Nanobody variants against beta-phosphoglucomutase

A helix-borne phenylalanine marked this site on beta-phosphoglucomutase from Bacilli, and the starting nanobody met both its side chain and its backbone. Nothing was assayed, so all structures and effects on binding are model predictions.

Target sequence: MTTLIKGFVFDLDGVITDTARFHYQAWKKVAHDELGIDINPAVNEKLKGVSRMDSLNVILKFGGKENAYTDTEKREFATEKNDLYKSLIKQMTPADILPGISNFLQAITKAGYPMSLASASRNAPFIIERLELGEYFAAIVDPATLSKGKPDPEIFEKAADLIHSPYADTVGLEDAVAGIEGIQRAGMFAVGVGKPEVLGKADILFPDTAHLDLAKIEAAFAEKRK

Starting nanobody: QVQLQESGGGLVQAGGSLRLSCAASGRFLWISAMGWYRQAPGKERELVATIMALGVAIYADSVRGRFTIARDNAKNTVYLQMNSLNPEDTAVYYCNAHGLLVGDFSMKEYWGQGTQVTVSS

Predicted starting complex, target first:
């Protein structure tokens, strides 16, 4: 018995757009100006996919200052970083959409599939508005409703629930190992974007967003359901 | 500051039709989805239909083929055409919208007050 796809769930970063540079710029400035710590790209790699407070603790450990500040002071630094990040993302335009994504979203819409966004960022709706992609997404997960982070399936389950897509009939797109795990633990079909040595557990893998192909995803989905 | 204004409910005989409408007011940057849920006495609220800005619609199985959802983006208004009504469709029907307001970074969910639909046998 063959079952058709009922919905798509997207991660934001590494799939729709890349906000990592804005996060890095915001952390780099706050770390330098407020903490006296000069972070670098190697430290930034440790911040990807990490909460704001955990990111601050990584930075403080790097700078040998993990015990220098109270929890209240840490929250103030994290708030300052988020405010700077918000100002940076106001500069985003449709040029920040990753290659091939506009065409891919159009193909999904033309095929009649609903889409939702599974981002832990409270700023995701604003970013989508800046990218002029709002009309494609029926819903965006509210991070305030989440109790757990990836690789827990919760965010993907909530994203599918918002578009009323049964989990087994849902396709999830991710570029990170924890995200692929979360999609598969939710019982969904996992599309990975990235390197096979990193994301080889995905149900289908594309080397980058420019290669995303709806017909190939539909074919792979149908084959797996056999 | 946001209001969802429902209209078009009422009493109708089985086999009849009704058309619901709901206008969303507020300073929205965009509204991602608009739709209808219903709640019969003693039951949980359930999806009836929802529609995205570009016209992709989702229907509950119980209404597929009988109900049609449509949306007028210029008026921020959603419509539900309900045909071939039966007594099991009797419920309070609630308008629902997900939207981003001017000045906000996060999307919020909004609900109407509900409109009664009663289908007599």
């Amino acid at each position: 018995m063959t079952t058709l796809i009922k919905g798509f769930v997207f991660d934001l970063d590494g799939v729709i757009t890349d906000t990592a540079r804005f996060h890095y710029q915001a952390w780099k400035k706050v770390a330098h100006d407020e903490l006296g710590i000069d972070i670098n790209p190697a430290v930034n790699e440790k911040l990807k996919g990490v909460s704001r407070m955990d990111s601050l603790n990584v930075i403080l450990k790097f700078g040998g200052k993990e015990n220098a500040y109270t929890d209240t002071e840490k929250r103030e630094f994290a708030t300052e970083k988020n405010d700077l990040y918000k100002s940076l993302i106001k500069q985003m335009t449709p040029a920040d959409i990753l290659p091939g994504i506009s065409n891919f979203l159009q193909a999904i819409t033309k095929a009649g599939y609903p889409m939702s966004l599974a981002s832990a960022s409270r700023n995701a709706p604003f970013i989508i508005e800046r990218l002029e992609l709002g009309e494609y997404f029926a819903a965006i997960v509210d991070p305030a409703t989440l109790s757990k982070g990836k690789p827990d399936p919760e965010i993907f389950e909530k994203a599918a629930d918002l578009i009323h897509s049964p989990y087994a009939d849902t396709v999830g797109l991710e570029d990170a190992v924890a995200g692929i795990e979360g999609i598969q633990r939710a019982g969904m079909f996992a599309v990975g974007v990235g390197k096979p040595e990193v994301l080889g557990k995905a149900d289908i893998l594309f080397p980058d967003t420019a290669h995303l192909d709806l017909a190939k995803i539909e074919a792979a989905f149908a084959e797996k359901r056999k | 500051q946001v209001q969802l204004q429902e209209s078009g409910g009422g009493l109708v005989q089985a086999g009849g039709s009704l058309r619901l409408s709901c206008a969303a007011s507020g300073r929205f940057l965009w509204i991602s989805a608009m739709g209808w849920y219903r709640q019969a006495p003693g039951k949980e609220r359930e999806l009836v239909a929802t529609i995205m800005a570009l016209g992709v619609a989702i229907y509950a199985d119980s209404v597929r083929g009988r109900f049609t959802i449509a949306r007028d983006n210029a008026k921020n208004t959603v419509y539900l055409q309900m045909n071939s009504l039966n007594p099991e469709d009797t419920a309070v029907y609630y308008c629902n919208a997900h939207g981003l307001l001017v000045g906000d970074f996060s999307m919020k969910e909004y609900w109407g007050q509900g409109t009664q639909v009663t289908v007599s046998s």

Numbering runs sequentially along each chain, without an antibody scheme. All swaps were in the binder, and each variant was compared with the baseline, the best design up to that point.

The first variant combined L54I, I58N and F105L. In the binder's CDR2, Leu54 had rested on target Thr109, Glu135 and Tyr136, and Ile58 on Pro114, Ile163 and His164. In CDR3, Phe105 had lain against target Lys86, Ile89, Asn123 and Phe126, sharing a backbone hydrogen bond with Phe126. Together, the swaps left predicted affinity severely compromised. No reliable pose emerged, though disturbing several nonpolar contacts at once was a plausible cause.

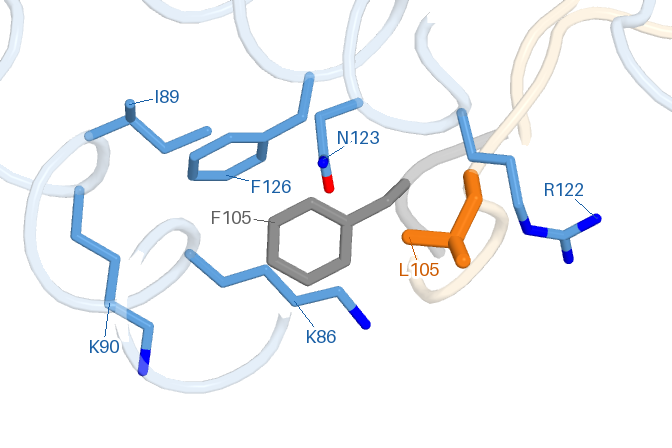
F105L near target Lys86, Ile89 and Phe126, with the old side chain gray, the new one orange and target residues blue. Here and below, any dashes link polar atoms that lie close in one sampled model; only those that persist from model to model count as bonds in the text.

H98Y and F105D changed CDR3, where His98 had only grazed target Ala138 and Leu162 and Phe105 had lain against Phe126 and its neighbors. The predicted outcome for target engagement was a loss. Binder Tyr98 reached target Ala139 and hydrogen-bonded to the Ile140 backbone, but Asp105 gave up the ring's contacts and merely brushed Arg122 and Pro125. A short, charged side chain probably could not cover that largely nonpolar patch.

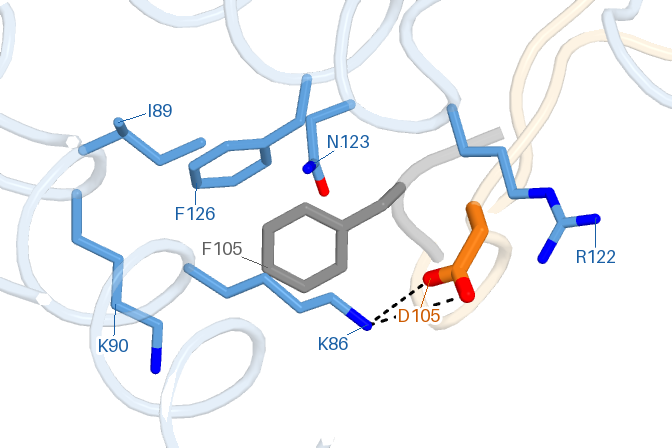
F105D with target Lys86, Ile89, Arg122 and Phe126.

L54R and F105Q replaced the leucine on target Thr109, Glu135 and Tyr136 and the ring beside Phe126. Computed binding strength shrank sharply. The pose was uncertain, leaving no evidence that binder Arg54 paired with target Glu135. Both swaps put polar groups where hydrocarbon had packed, and either might have been responsible.

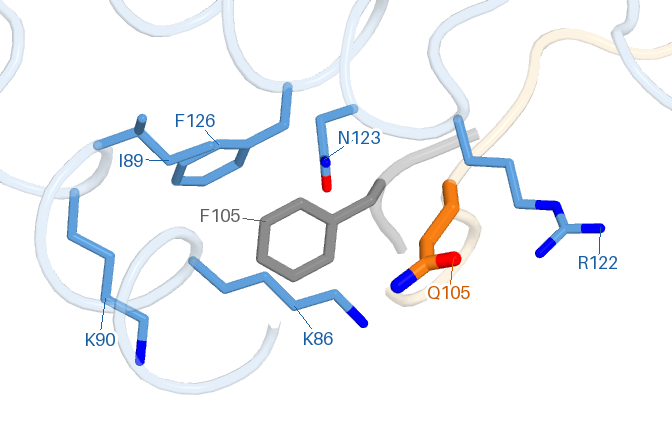
F105Q with target Lys86, Ile89 and Phe126.

I58L reshaped the side chain on target Pro114, Ile163 and His164, while S106A removed a CDR3 serine that had hydrogen-bonded to the target's Arg122 backbone. Predicted affinity declined. With no dependable pose, the effects of altered branching and a missing hydroxyl could not be separated.

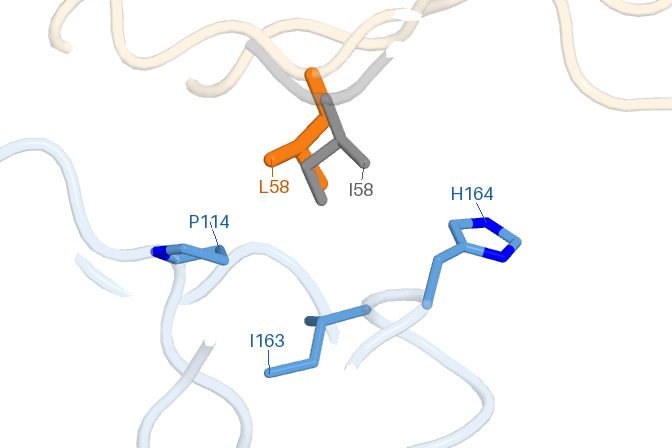
I58L with target Pro114, Ile163 and His164.

T50S trimmed a CDR2 threonine that had skimmed target His164, and S106Y replaced the serine bonded to Arg122. This variant was predicted to bind about as tightly as the baseline, which stayed in place. Binder Ser50 made no lasting contact, and Tyr106 leaned on target Arg122. The serine's hydrogen bond thus seemed replaceable, perhaps because packing compensated.

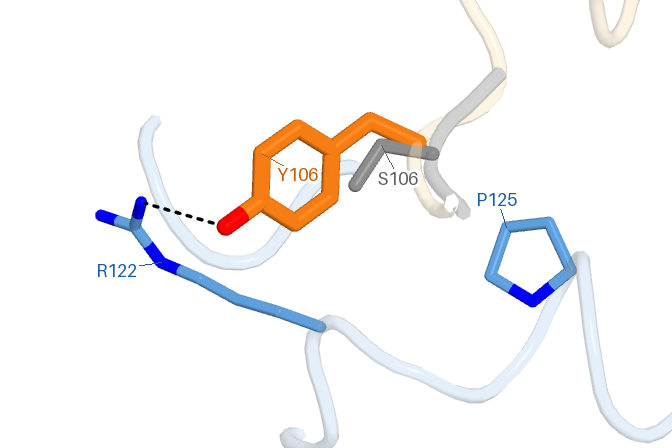
S106Y with target Arg122 and Pro125.

A33S changed a CDR1 alanine resting on target Ala138, and S106E again replaced the serine bonded to Arg122. The pair gave improved predicted affinity, and both swaps entered the baseline. Binder Ser33 kept the packing and added a hydrogen bond to the Ala138 backbone, while Glu106 lay against target Arg122 and formed a salt bridge. Each supplied a complementary polar partner, so either or both could have helped.

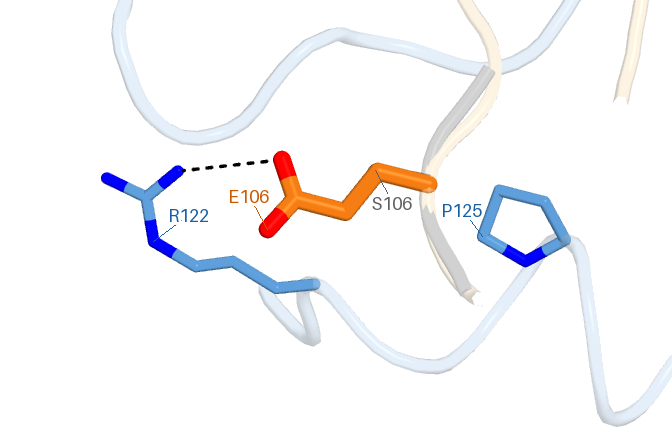
S106E with target Arg122 and Pro125.

S33R and F105D replaced that new serine at target Ala138 and the ring on Lys86, Ile89 and Phe126. The modelled result was a heavy loss of engagement, with no trustworthy pose. Arginine may have been too long for a position so near the target backbone, and aspartate again removed the aromatic surface.

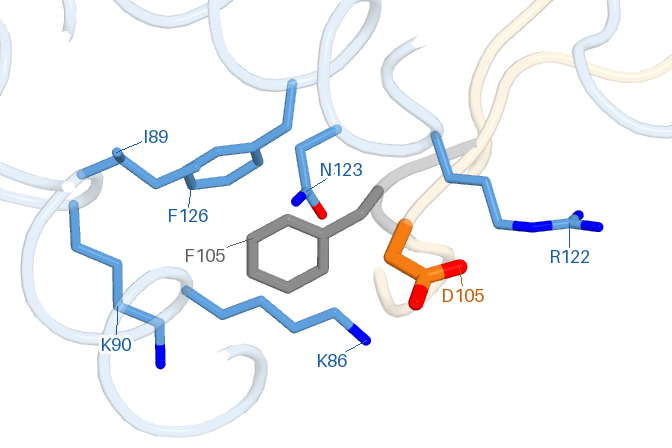
F105D, laid onto the earlier design's pose, with target Lys86, Ile89 and Phe126.

L29S, G99A and F105Y came next. CDR1's Leu29 had packed against target Glu129, CDR3's Gly99 had no persistent contact, and Phe105 still occupied the Phe126 patch. Predicted binding strength grew, and all three swaps were carried forward. Binder Tyr105 kept the ring's contacts, also touched target Asn123, and added a hydrogen bond to the Lys86 backbone. Ser29 scarcely reached Glu129, and Ala99 stayed clear of the target. A preserved ring with an added hydroxyl was the likeliest explanation, although it was not isolated.

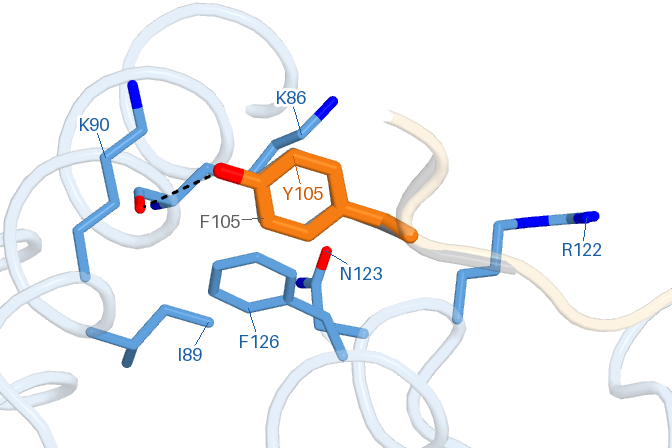
F105Y with target Lys86, Ile89, Asn123 and Phe126.

M52W and V56A altered CDR2, where Met52 had touched target Pro114 and Ala138, and Val56 had touched Thr109, Gly112 and Pro114. Computed affinity declined steeply. Binder Trp52 hydrogen-bonded to the Ala138 backbone but left Pro114, Ala56 lost its contacts, and Ser33 came away from Ala138. The bulky indole appeared to displace the serine, while alanine seemed too short to reach the target.

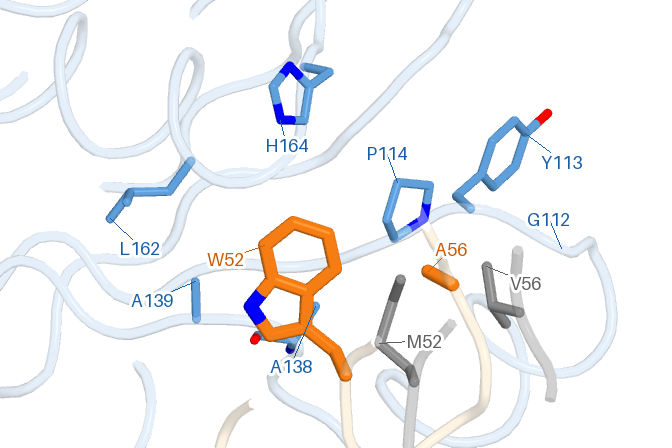
M52W and V56A with target Gly112, Pro114 and Ala138.

L54N, L100E and Y105D replaced the leucine on target Thr109, Glu135 and Tyr136, a CDR3 leucine on Pro125 and Glu129, and the tyrosine beside Phe126. The variant was expected to bind far more loosely, and its pose was unresolved. Lost nonpolar packing was a likely cause, possibly compounded by repulsion between binder Glu100 and target Glu129.

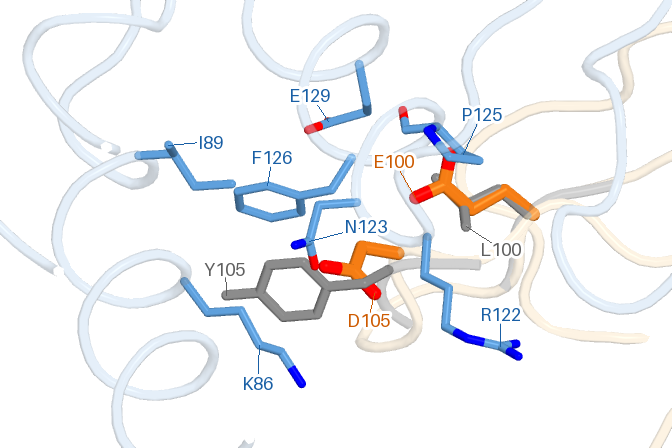
Y105D and L100E, laid onto the earlier design's pose, with target Pro125, Phe126 and Glu129.

S32N changed a CDR1 serine hydrogen-bonded to the target's Ala138 backbone, and Y105D removed the ring beside Phe126. Predicted affinity was badly compromised, and the model settled on no convincing pose. Every variant with binder Asp105 had fared poorly, so little could be inferred about Asn32.

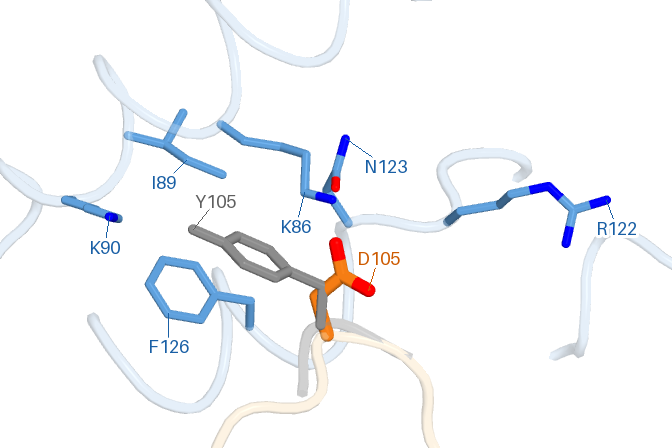
Y105D, laid onto the earlier design's pose, with target Lys86, Ile89 and Phe126.

L100I, Y105K and E106D altered the CDR3 leucine on target Pro125 and Glu129, the tyrosine on Lys86 and Phe126, and the glutamate paired with Arg122. The computed outcome was a large loss, without a credible pose. Binder Lys105 would have put a positive charge near target Lys86 in place of a ring, and the shorter Asp106 might have missed Arg122.

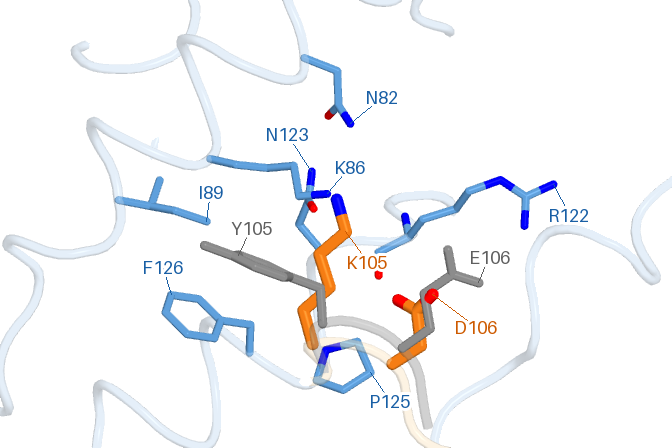
Y105K and E106D, laid onto the earlier design's pose, with target Lys86, Arg122 and Phe126.

W30Y, S33I and I58W were combined. CDR1's Trp30 had spanned target Ile128, Glu129, Gly134 and Ile140, Ser33 had bonded to Ala138, and Ile58 had covered Pro114, Ile163 and His164. Modelled binding strength shrank greatly. Binder Tyr30 hydrogen-bonded to the target's Pro125 backbone but lost Ile128 and Ile140, and Ile33 packed without a hydrogen bond. Trp58 retained only target His164, which lost its hydrogen bond to binder framework Tyr37. The smaller ring at 30 probably underfilled its site, while the bulk at 58 may have crowded its neighbors.

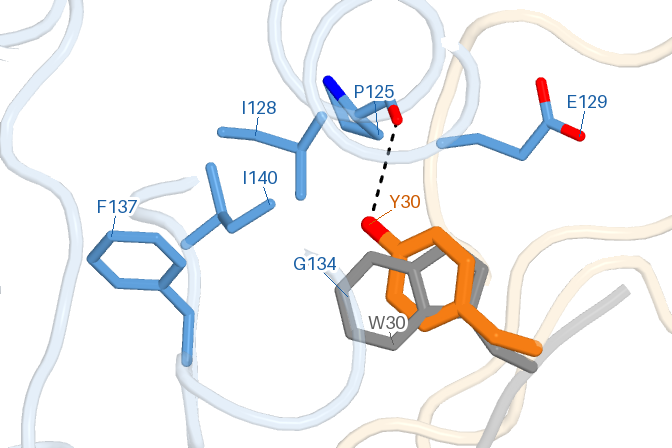
W30Y with target Pro125, Ile128, Glu129 and Ile140.

S32G and H98Y replaced the serine bonded to the target's Ala138 backbone and the histidine that skimmed Leu162. Predicted affinity improved greatly, and both swaps joined the baseline. Binder Tyr98 packed against target Ala139 and Leu162, while Gly32 only brushed Phe137 and Ala138. Binder Trp30 gained contact with target Phe137 and a hydrogen bond to the Pro125 backbone, and Ser33 now bonded to Ala138 backbone to backbone. Binder Met52 left target Pro114, and Leu100 left Glu129. Glycine may have let CDR1 settle closer while tyrosine filled spare room, but neither was tested alone. The earlier loss with H98Y therefore probably reflected its companion, F105D.

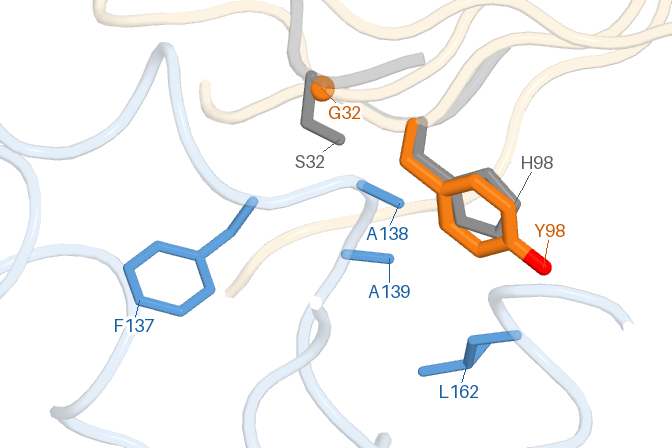
S32G and H98Y with target Phe137, Ala138, Ala139 and Leu162.

S29Y, S33K and Y98R replaced the serine grazing target Glu129, the serine against Ala138, and the tyrosine on Ala139 and Leu162. This variant was predicted to bind much more loosely and yielded no reliable pose. Long, charged side chains probably suited the tight, nonpolar surroundings of 33 and 98 poorly, and the role of Tyr29 remained unclear.

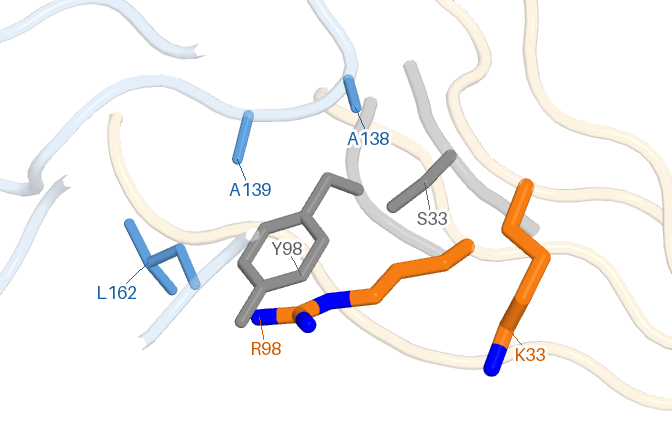
Y98R and S33K with target Ala138, Ala139 and Leu162.

The best design carried L29S, S32G, A33S, H98Y, G99A, F105Y and S106E. It had a confidently modelled interface and was predicted to bind far better than the starting nanobody.

Final nanobody: QVQLQESGGGLVQAGGSLRLSCAASGRFSWIGSMGWYRQAPGKERELVATIMALGVAIYADSVRGRFTIARDNAKNTVYLQMNSLNPEDTAVYYCNAYALLVGDYEMKEYWGQGTQVTVSS

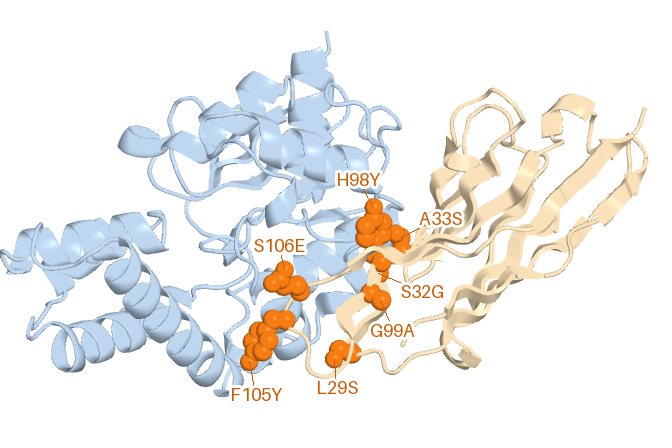
The whole final complex, with the target pale blue, the binder pale orange and side chains that differ from the start as orange spheres.

The predictions favored aromatic binder residues at three places: tyrosine at 105 against target Lys86, Ile89 and Phe126, tryptophan at 30 across Ile128, Phe137 and Ile140, and tyrosine at 98 on Ala139 and Leu162. Beside the target's Ala138 backbone, they favored small residues, glycine at 32 and serine at 33. Binder Met52, Leu54, Val56 and Ile58 supplied medium-sized nonpolar contacts, Leu100 and Met107 covered target Pro125, and framework Tyr37 and Leu47 met His164. Position 106 was more tolerant. Glutamate there faced target Arg122, although the final model retained their packing without the salt bridge.

Because swaps always came in groups, the cautions were inferences. The predictions argued against losing the ring at 105, shrinking 30 or 56, adding bulk at 33, 52 or 58, and putting charge at 54, 98 or 100. New hydrogen bonds accompanied predicted gains when the main nonpolar packing was preserved, and did not rescue variants that gave it up.